The target was a Roadblock/LAMTOR2 domain-containing protein from Chloroflexota: MNTLETLIQEIRNELGADFISTDIVGMDGLSIAGGSANPDFDAAKASARFAMVMNLAAKSSDKMNMGAVDHNLVTTDQAYVITRFLGDNSYYWGLAITRNAVLGLAYILMDDYAERIWEAIPR

The starting design was a 65-residue minibinder: GLTEEDKKEIKKYAKAYLYFKERNPVGDPEMSKEQKKKIYRRIRPKLAPRGLYDEAVEFFESLIS

Co-folded model of the target and the binder:
Amino acid sequence: MNTLETLIQEIRNELGADFISTDIVGMDGLSIAGGSANPDFDAAKASARFAMVMNLAAKSSDKMNMGAVDHNLVTTDQAYVITRFLGDNSYYWGLAITRNAVLGLAYILMDDYAERIWEAIPR
Amino acid sequence: GLTEEDKKEIKKYAKAYLYFKERNPVGDPEMSKEQKKKIYRRIRPKLAPRGLYDEAVEFFESLIS
Repeated sequence: MNTLETLIQEIRNELGADFISTDIVGMDGLSIAGGSANPDFDAAKASARFAMVMNLAAKSSDKMNMGAVDHNLVTTDQAYVITRFLGDNSYYWGLAITRNAVLGLAYILMDDYAERIWEAIPR
Repeated sequence: GLTEEDKKEIKKYAKAYLYFKERNPVGDPEMSKEQKKKIYRRIRPKLAPRGLYDEAVEFFESLIS
């Protein structure tokens, strides 16, 4: 397994039953690494959709002079979907977890891994 | 009373709650209430059979206040 795949597996193990899916996505909407606990989950579609969300969030904050986007949280009936930029904002990291999850644990986990994930992206 | 292991776990949840609050500073009070409820659901099975649930909740609340 390459470094990104190893880091993703560690994140899945930490989240356990709370984990739904995760992807590391270029801002063009194309996932470069990821995994899903649900084989029917359309990761490619989600990755493209949330790239649009993240692009709009960044543009909106810039137009409003509100500074850097920290993260985006979408709360649905099925999931919490957390998206955040990596490094120089050329990639974002999406994580979907169940509604039973403790959000703060996911935030801590993502903070713990974000730099390592960014450094592991081939570029 | 609460063991050091119990306190370590409760501190983990308190840190998680404070992280959530920091990352969501505008704060939906309903989301805050939901996050506490999920935390209490996580600690209750481990502590209630030992008669320690109320003490654990009190300790948690002291850490996040």

The site centered on a target helix bearing Leu103, Gly104, Leu105, Tyr107 and Ile108. Target Asp70 and Asp111 formed an acidic patch, while Tyr80 and the loop from Arg99 to Val102 offered hydrogen-bonding partners. The binder's first helix lay against the target helix, and its second faced that loop.

All structures and binding effects described here were computed, not measured. Each step made a substitution in the best design so far, called the reference.

## Step 1: p.Lys38Arg

The p.Lys38Arg substitution was predicted to be unfavorable for binding. Lys38, on the binder's second helix, hydrogen-bonded to target Tyr80 and the backbone of Arg99. Arginine kept the backbone bond but lost the one to Tyr80, and still placed a positive charge near Arg99. It seemingly gave up an interaction without relieving the repulsion.

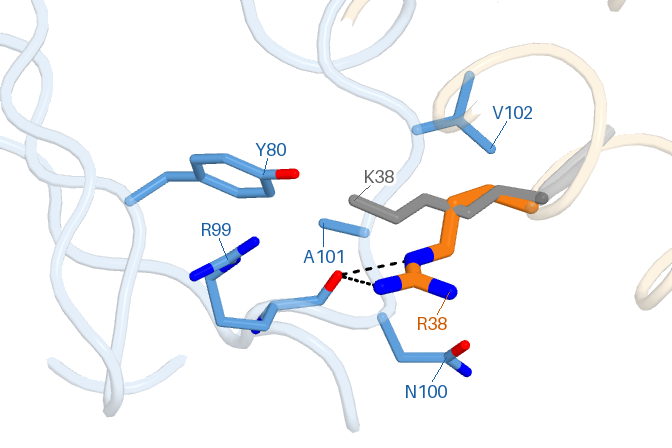
The p.Lys38Arg substitution, with the old side chain in gray, the new in orange, and target residues including Tyr80 and Arg99 in blue. Only one of the repeated predictions is pictured each time, with dashes for its possible hydrogen bonds; only those that persist from model to model count as bonds in the text.

## Step 2: p.Ala16Ile

Grafting p.Ala16Ile onto the reference greatly loosened its predicted grip. Ala16, on the binder's first helix, nestled against target Gly104 and Leu105. The variant could not be placed reliably, but glycine lets a neighboring helix approach closely, so there was probably no room for a branched side chain.

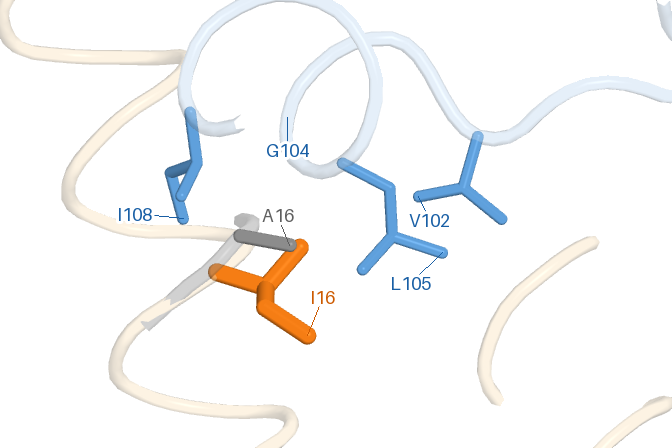
The p.Ala16Ile substitution beside target Gly104 and Leu105.

## Step 3: p.Lys15Met

The p.Lys15Met variant's computed affinity sank below that of the reference. Both side chains rested against target Ile108 from the binder's first helix, so the contacts did not explain the drop.

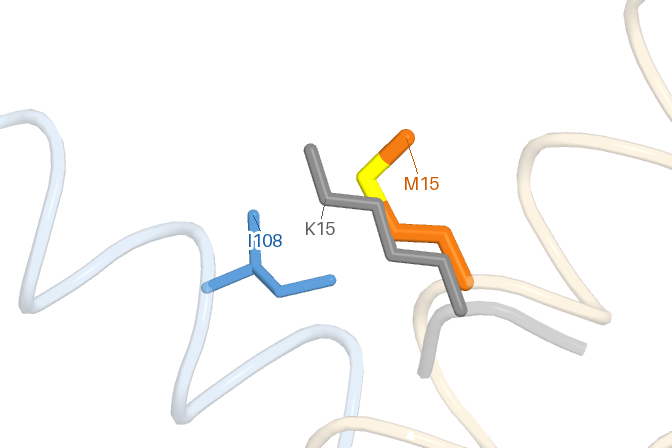
The p.Lys15Met substitution beside target Ile108.

## Step 4: p.Arg23Gln

The binder bearing p.Arg23Gln was predicted to stick far worse than the reference. Arg23, at the end of the binder's first helix, formed salt bridges with target Asp70 and Asp111 and leaned on Tyr107. No trustworthy complex emerged with glutamine, plausibly because a shorter, neutral side chain cannot balance those acids.

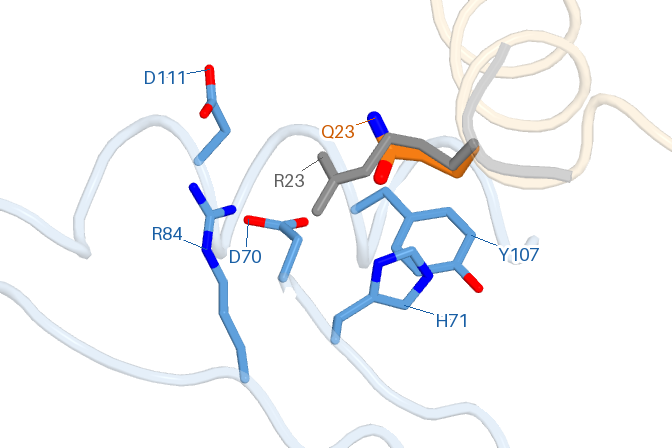
The p.Arg23Gln substitution with target Asp70, Tyr107 and Asp111.

## Step 5: p.Asn24Leu

In silico, p.Asn24Leu sharply lowered affinity. Asn24, in the loop after the binder's first helix, hydrogen-bonded to target Tyr107. A leucine side chain cannot make that bond, which may have contributed, although the variant's placement was too uncertain to tell.

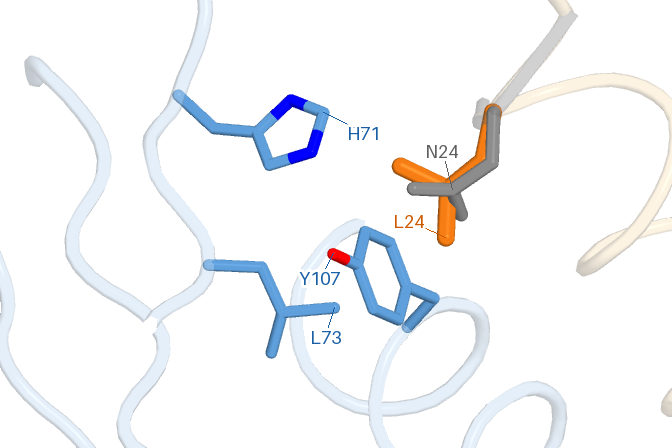
The p.Asn24Leu substitution with target His71, Leu73 and Tyr107.

## Step 6: p.Arg23His

The p.Arg23His substitution was strongly unfavorable for modelled binding. Histidine lay against target His71 and Tyr107, but the salt bridges to Asp70 and Asp111 were gone. Contact from a short, mostly uncharged ring apparently could not replace them.

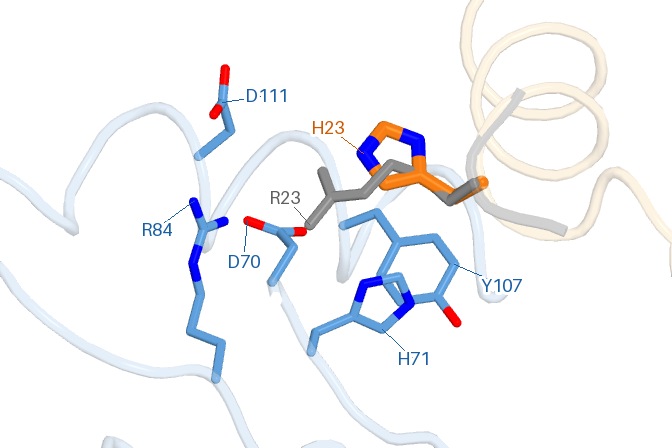
The p.Arg23His substitution among target Asp70, His71, Tyr107 and Asp111.

## Step 7: p.Tyr19Val

Introducing p.Tyr19Val improved the predicted grip, and this variant became the reference. Tyr19, on the binder's first helix, had touched target Tyr107, Ile108 and Asp111. Valine kept the contacts with Tyr107 and Ile108 but stopped short of Asp111. A compact hydrophobic group may have suited this surface without crowding the aspartate that paired with binder Arg23.

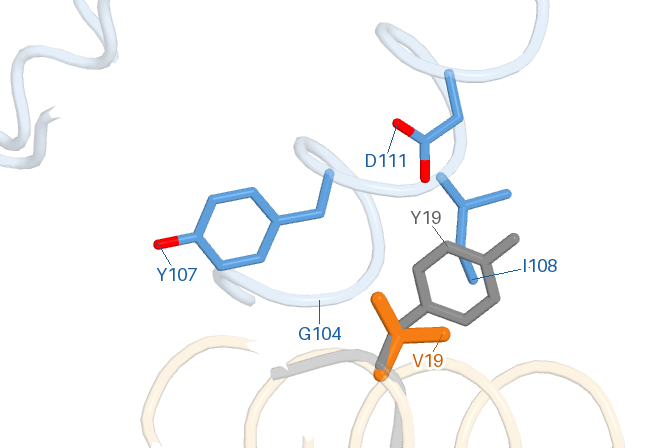
The p.Tyr19Val substitution facing target Tyr107, Ile108 and Asp111.

## Step 8: p.Asn24Leu

With Val19 in place, the p.Asn24Leu variant's predicted affinity fell below that of the reference. Here binder Asn24 only grazed target Leu73 and Tyr107, so a lost hydrogen bond could not be the whole story. Leucine settled against Leu73, while binder Val19 lost contact with Tyr107, suggesting that the new packing came at a neighbor's expense.

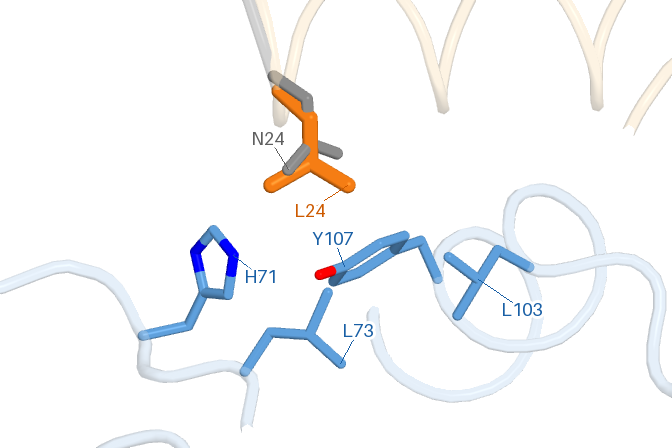
The p.Asn24Leu substitution near target Leu73, Leu103 and Tyr107.

## Step 9: p.Arg23His

The Val19 binder bearing p.Arg23His was expected to stick far worse than the reference. Binder Arg23 had still bridged target Asp70 and Asp111, and this time histidine yielded no dependable binding arrangement. The need for a positive charge appeared to persist.

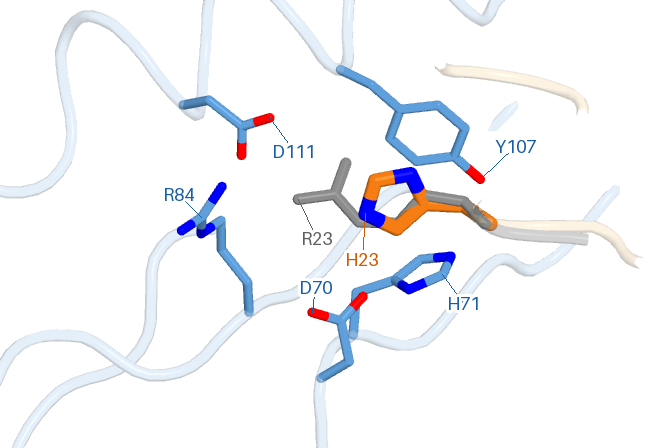
The p.Arg23His variant laid onto the reference's pose, with target Asp70 and Asp111.

## Step 10: p.Ala16His

In silico, p.Ala16His cut affinity steeply. The contacts of binder Ala16 with target Gly104 and Leu105 gave way to an uncertain fit. Histidine and isoleucine differ in polarity but are both much larger than alanine, making size the likely problem.

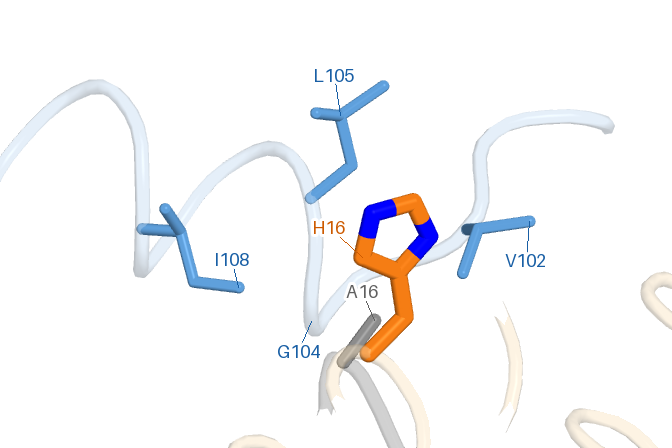
The p.Ala16His substitution facing target Gly104 and Leu105.

## Step 11: p.Arg42Gln

The p.Arg42Gln substitution was roughly neutral for predicted binding and was not kept. Arg42, on the binder's second helix, formed a salt bridge with target Asp18, bonded to the Asn100 backbone and rested on Val102. Glutamine merely brushed Val102, while binder Asn24 regained its hydrogen bond to target Tyr107. Either that compensated, or arginine's contacts contributed little.

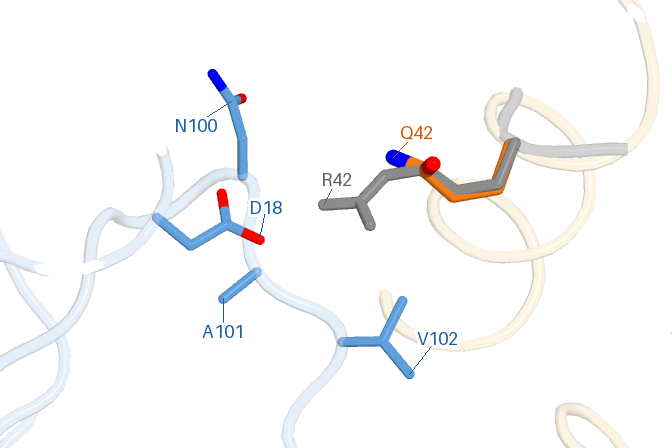
The p.Arg42Gln substitution with target Asp18, Asn100 and Val102.

## Step 12: p.Phe20Trp

Grafting p.Phe20Trp onto the reference loosened its modelled grip. Phe20, on the binder's first helix, sat against target Leu103. Tryptophan reached Tyr107 as well, but binder Lys38 lost its packing against target Asn100. The larger ring may have nudged the binder out of position.

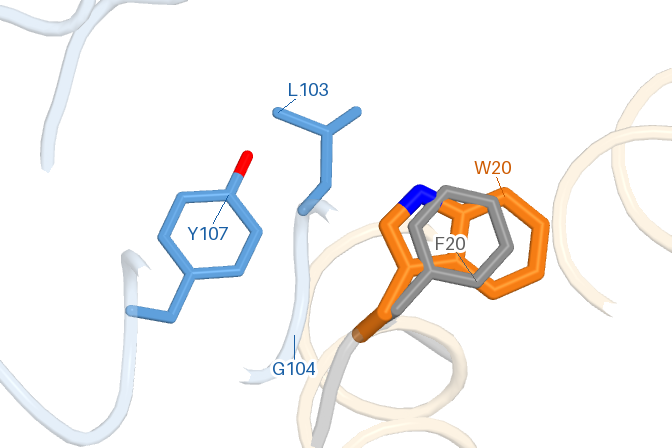
The p.Phe20Trp substitution beside target Leu103, Gly104 and Tyr107.

## Step 13: p.Ile39Leu

The p.Ile39Leu variant's computed affinity stayed about level, leaving the reference unchanged. On the binder's second helix, either isomer covered target Val102, as might be expected of similar hydrophobic groups. Binder Lys38 gained contact with target Val102 and binder Arg42 with target Leu105, but Arg42 lost its bond to the target's Asn100 backbone. These shifts seemed to cancel.

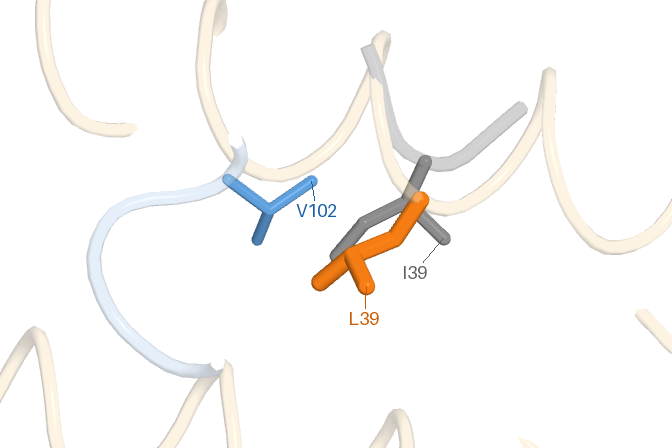
The p.Ile39Leu substitution next to target Val102.

## Step 14: p.Arg23Val

The binder bearing p.Arg23Val was predicted to hold on much more weakly than the reference. Its position on the target was unresolved, but valine has neither the length nor the charge with which arginine engaged target Asp70 and Asp111.

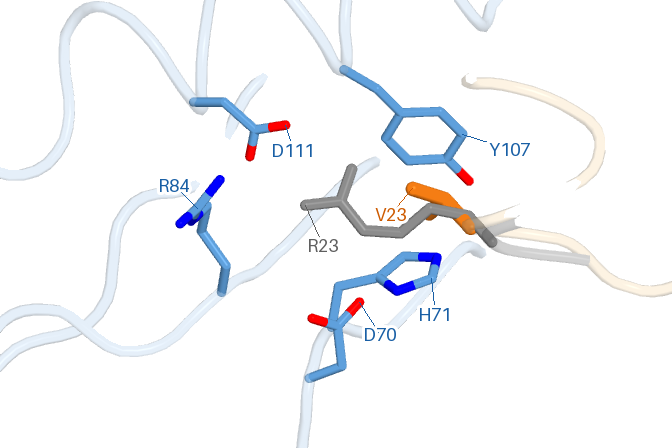
The p.Arg23Val variant laid onto the reference's pose, with target Asp70, Tyr107 and Asp111.

## Step 15: p.Gln35Met

In silico, p.Gln35Met greatly lowered affinity. Gln35, on the binder's second helix, hydrogen-bonded to target Tyr80 and the Leu103 backbone. Methionine only made contact with target Val102, and binder Arg23 lost its salt bridge to target Asp70. Glutamine's amide probably helped align the wider interface through directional bonds that methionine could not supply.

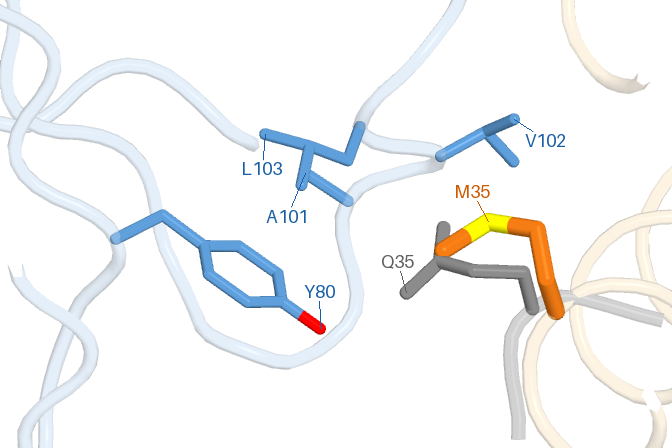
The p.Gln35Met substitution with target Tyr80, Val102 and Leu103.

## Step 16: p.Lys38Asn

The p.Lys38Asn substitution was favorable for predicted binding and joined Val19 in the reference. Asparagine hydrogen-bonded to the backbone of target Arg99, Asn100 and Ala101, and removed the positive charge that both lysine and arginine had placed near Arg99. Binder Glu34 took over lysine's bond to target Tyr80. Binder Asn24 also bonded to target Tyr107 again, and binder Met31 met target Leu73. A short, neutral amide likely allowed a closer fit to the target loop.

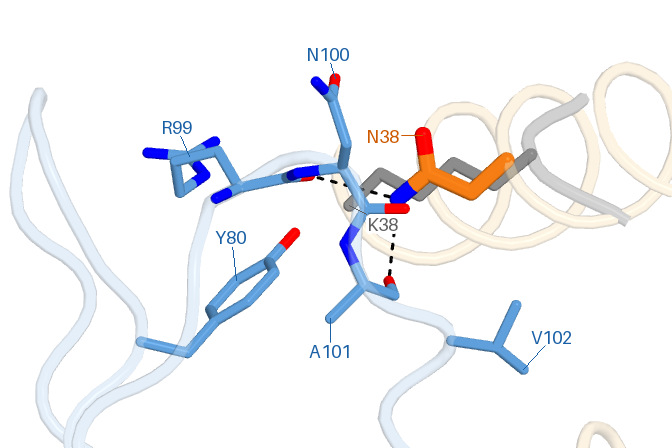
The p.Lys38Asn substitution with target Tyr80, Arg99, Asn100 and Ala101.

## Step 17: p.Arg23Lys

Grafting p.Arg23Lys onto the reference left its predicted grip about the same, so arginine stayed. Lysine preserved the salt bridges to target Asp70 and Asp111, although binder Val19 lost contact with target Tyr107 and binder Asn38 lost its bond to the target's Asn100 backbone. Set against glutamine, histidine and valine, this suggested that charge and reach mattered most here.

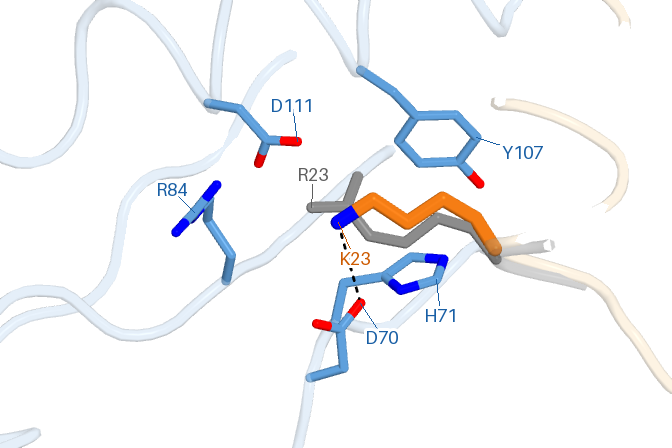
The p.Arg23Lys substitution among target Asp70, His71, Tyr107 and Asp111.

## What this target wants

The best design carried p.Tyr19Val+p.Lys38Asn and was predicted to bind far better than the start, with a confidently modelled interface: GLTEEDKKEIKKYAKAYLVFKERNPVGDPEMSKEQKKNIYRRIRPKLAPRGLYDEAVEFFESLIS

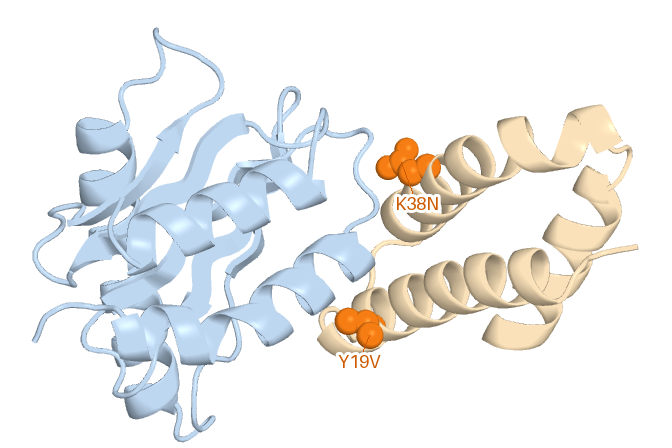
The final complex, with the target in pale blue, the binder in pale orange, and binder Val19 and Asn38 as orange spheres.

On the binder's first helix, the predictions favored a tiny residue at 16 against target Gly104, a compact hydrophobic one at 19 against Tyr107 and Ile108, and a long, positive one at 23 for Asp70 and Asp111. On the second helix, they favored amides: glutamine at 35 for target Tyr80 and the Leu103 backbone, and asparagine at 38 for the backbone of the target loop. Binder position 39 accepted isoleucine or leucine, and 42 tolerated glutamine.

The changes to avoid most, by these predictions, were bulk at 16, loss of charge at 23 and loss of hydrogen bonding at 35. Leucine at 24 was costly in both backgrounds, and methionine at 15, tryptophan at 20 and a positive charge at 38 were also disfavored.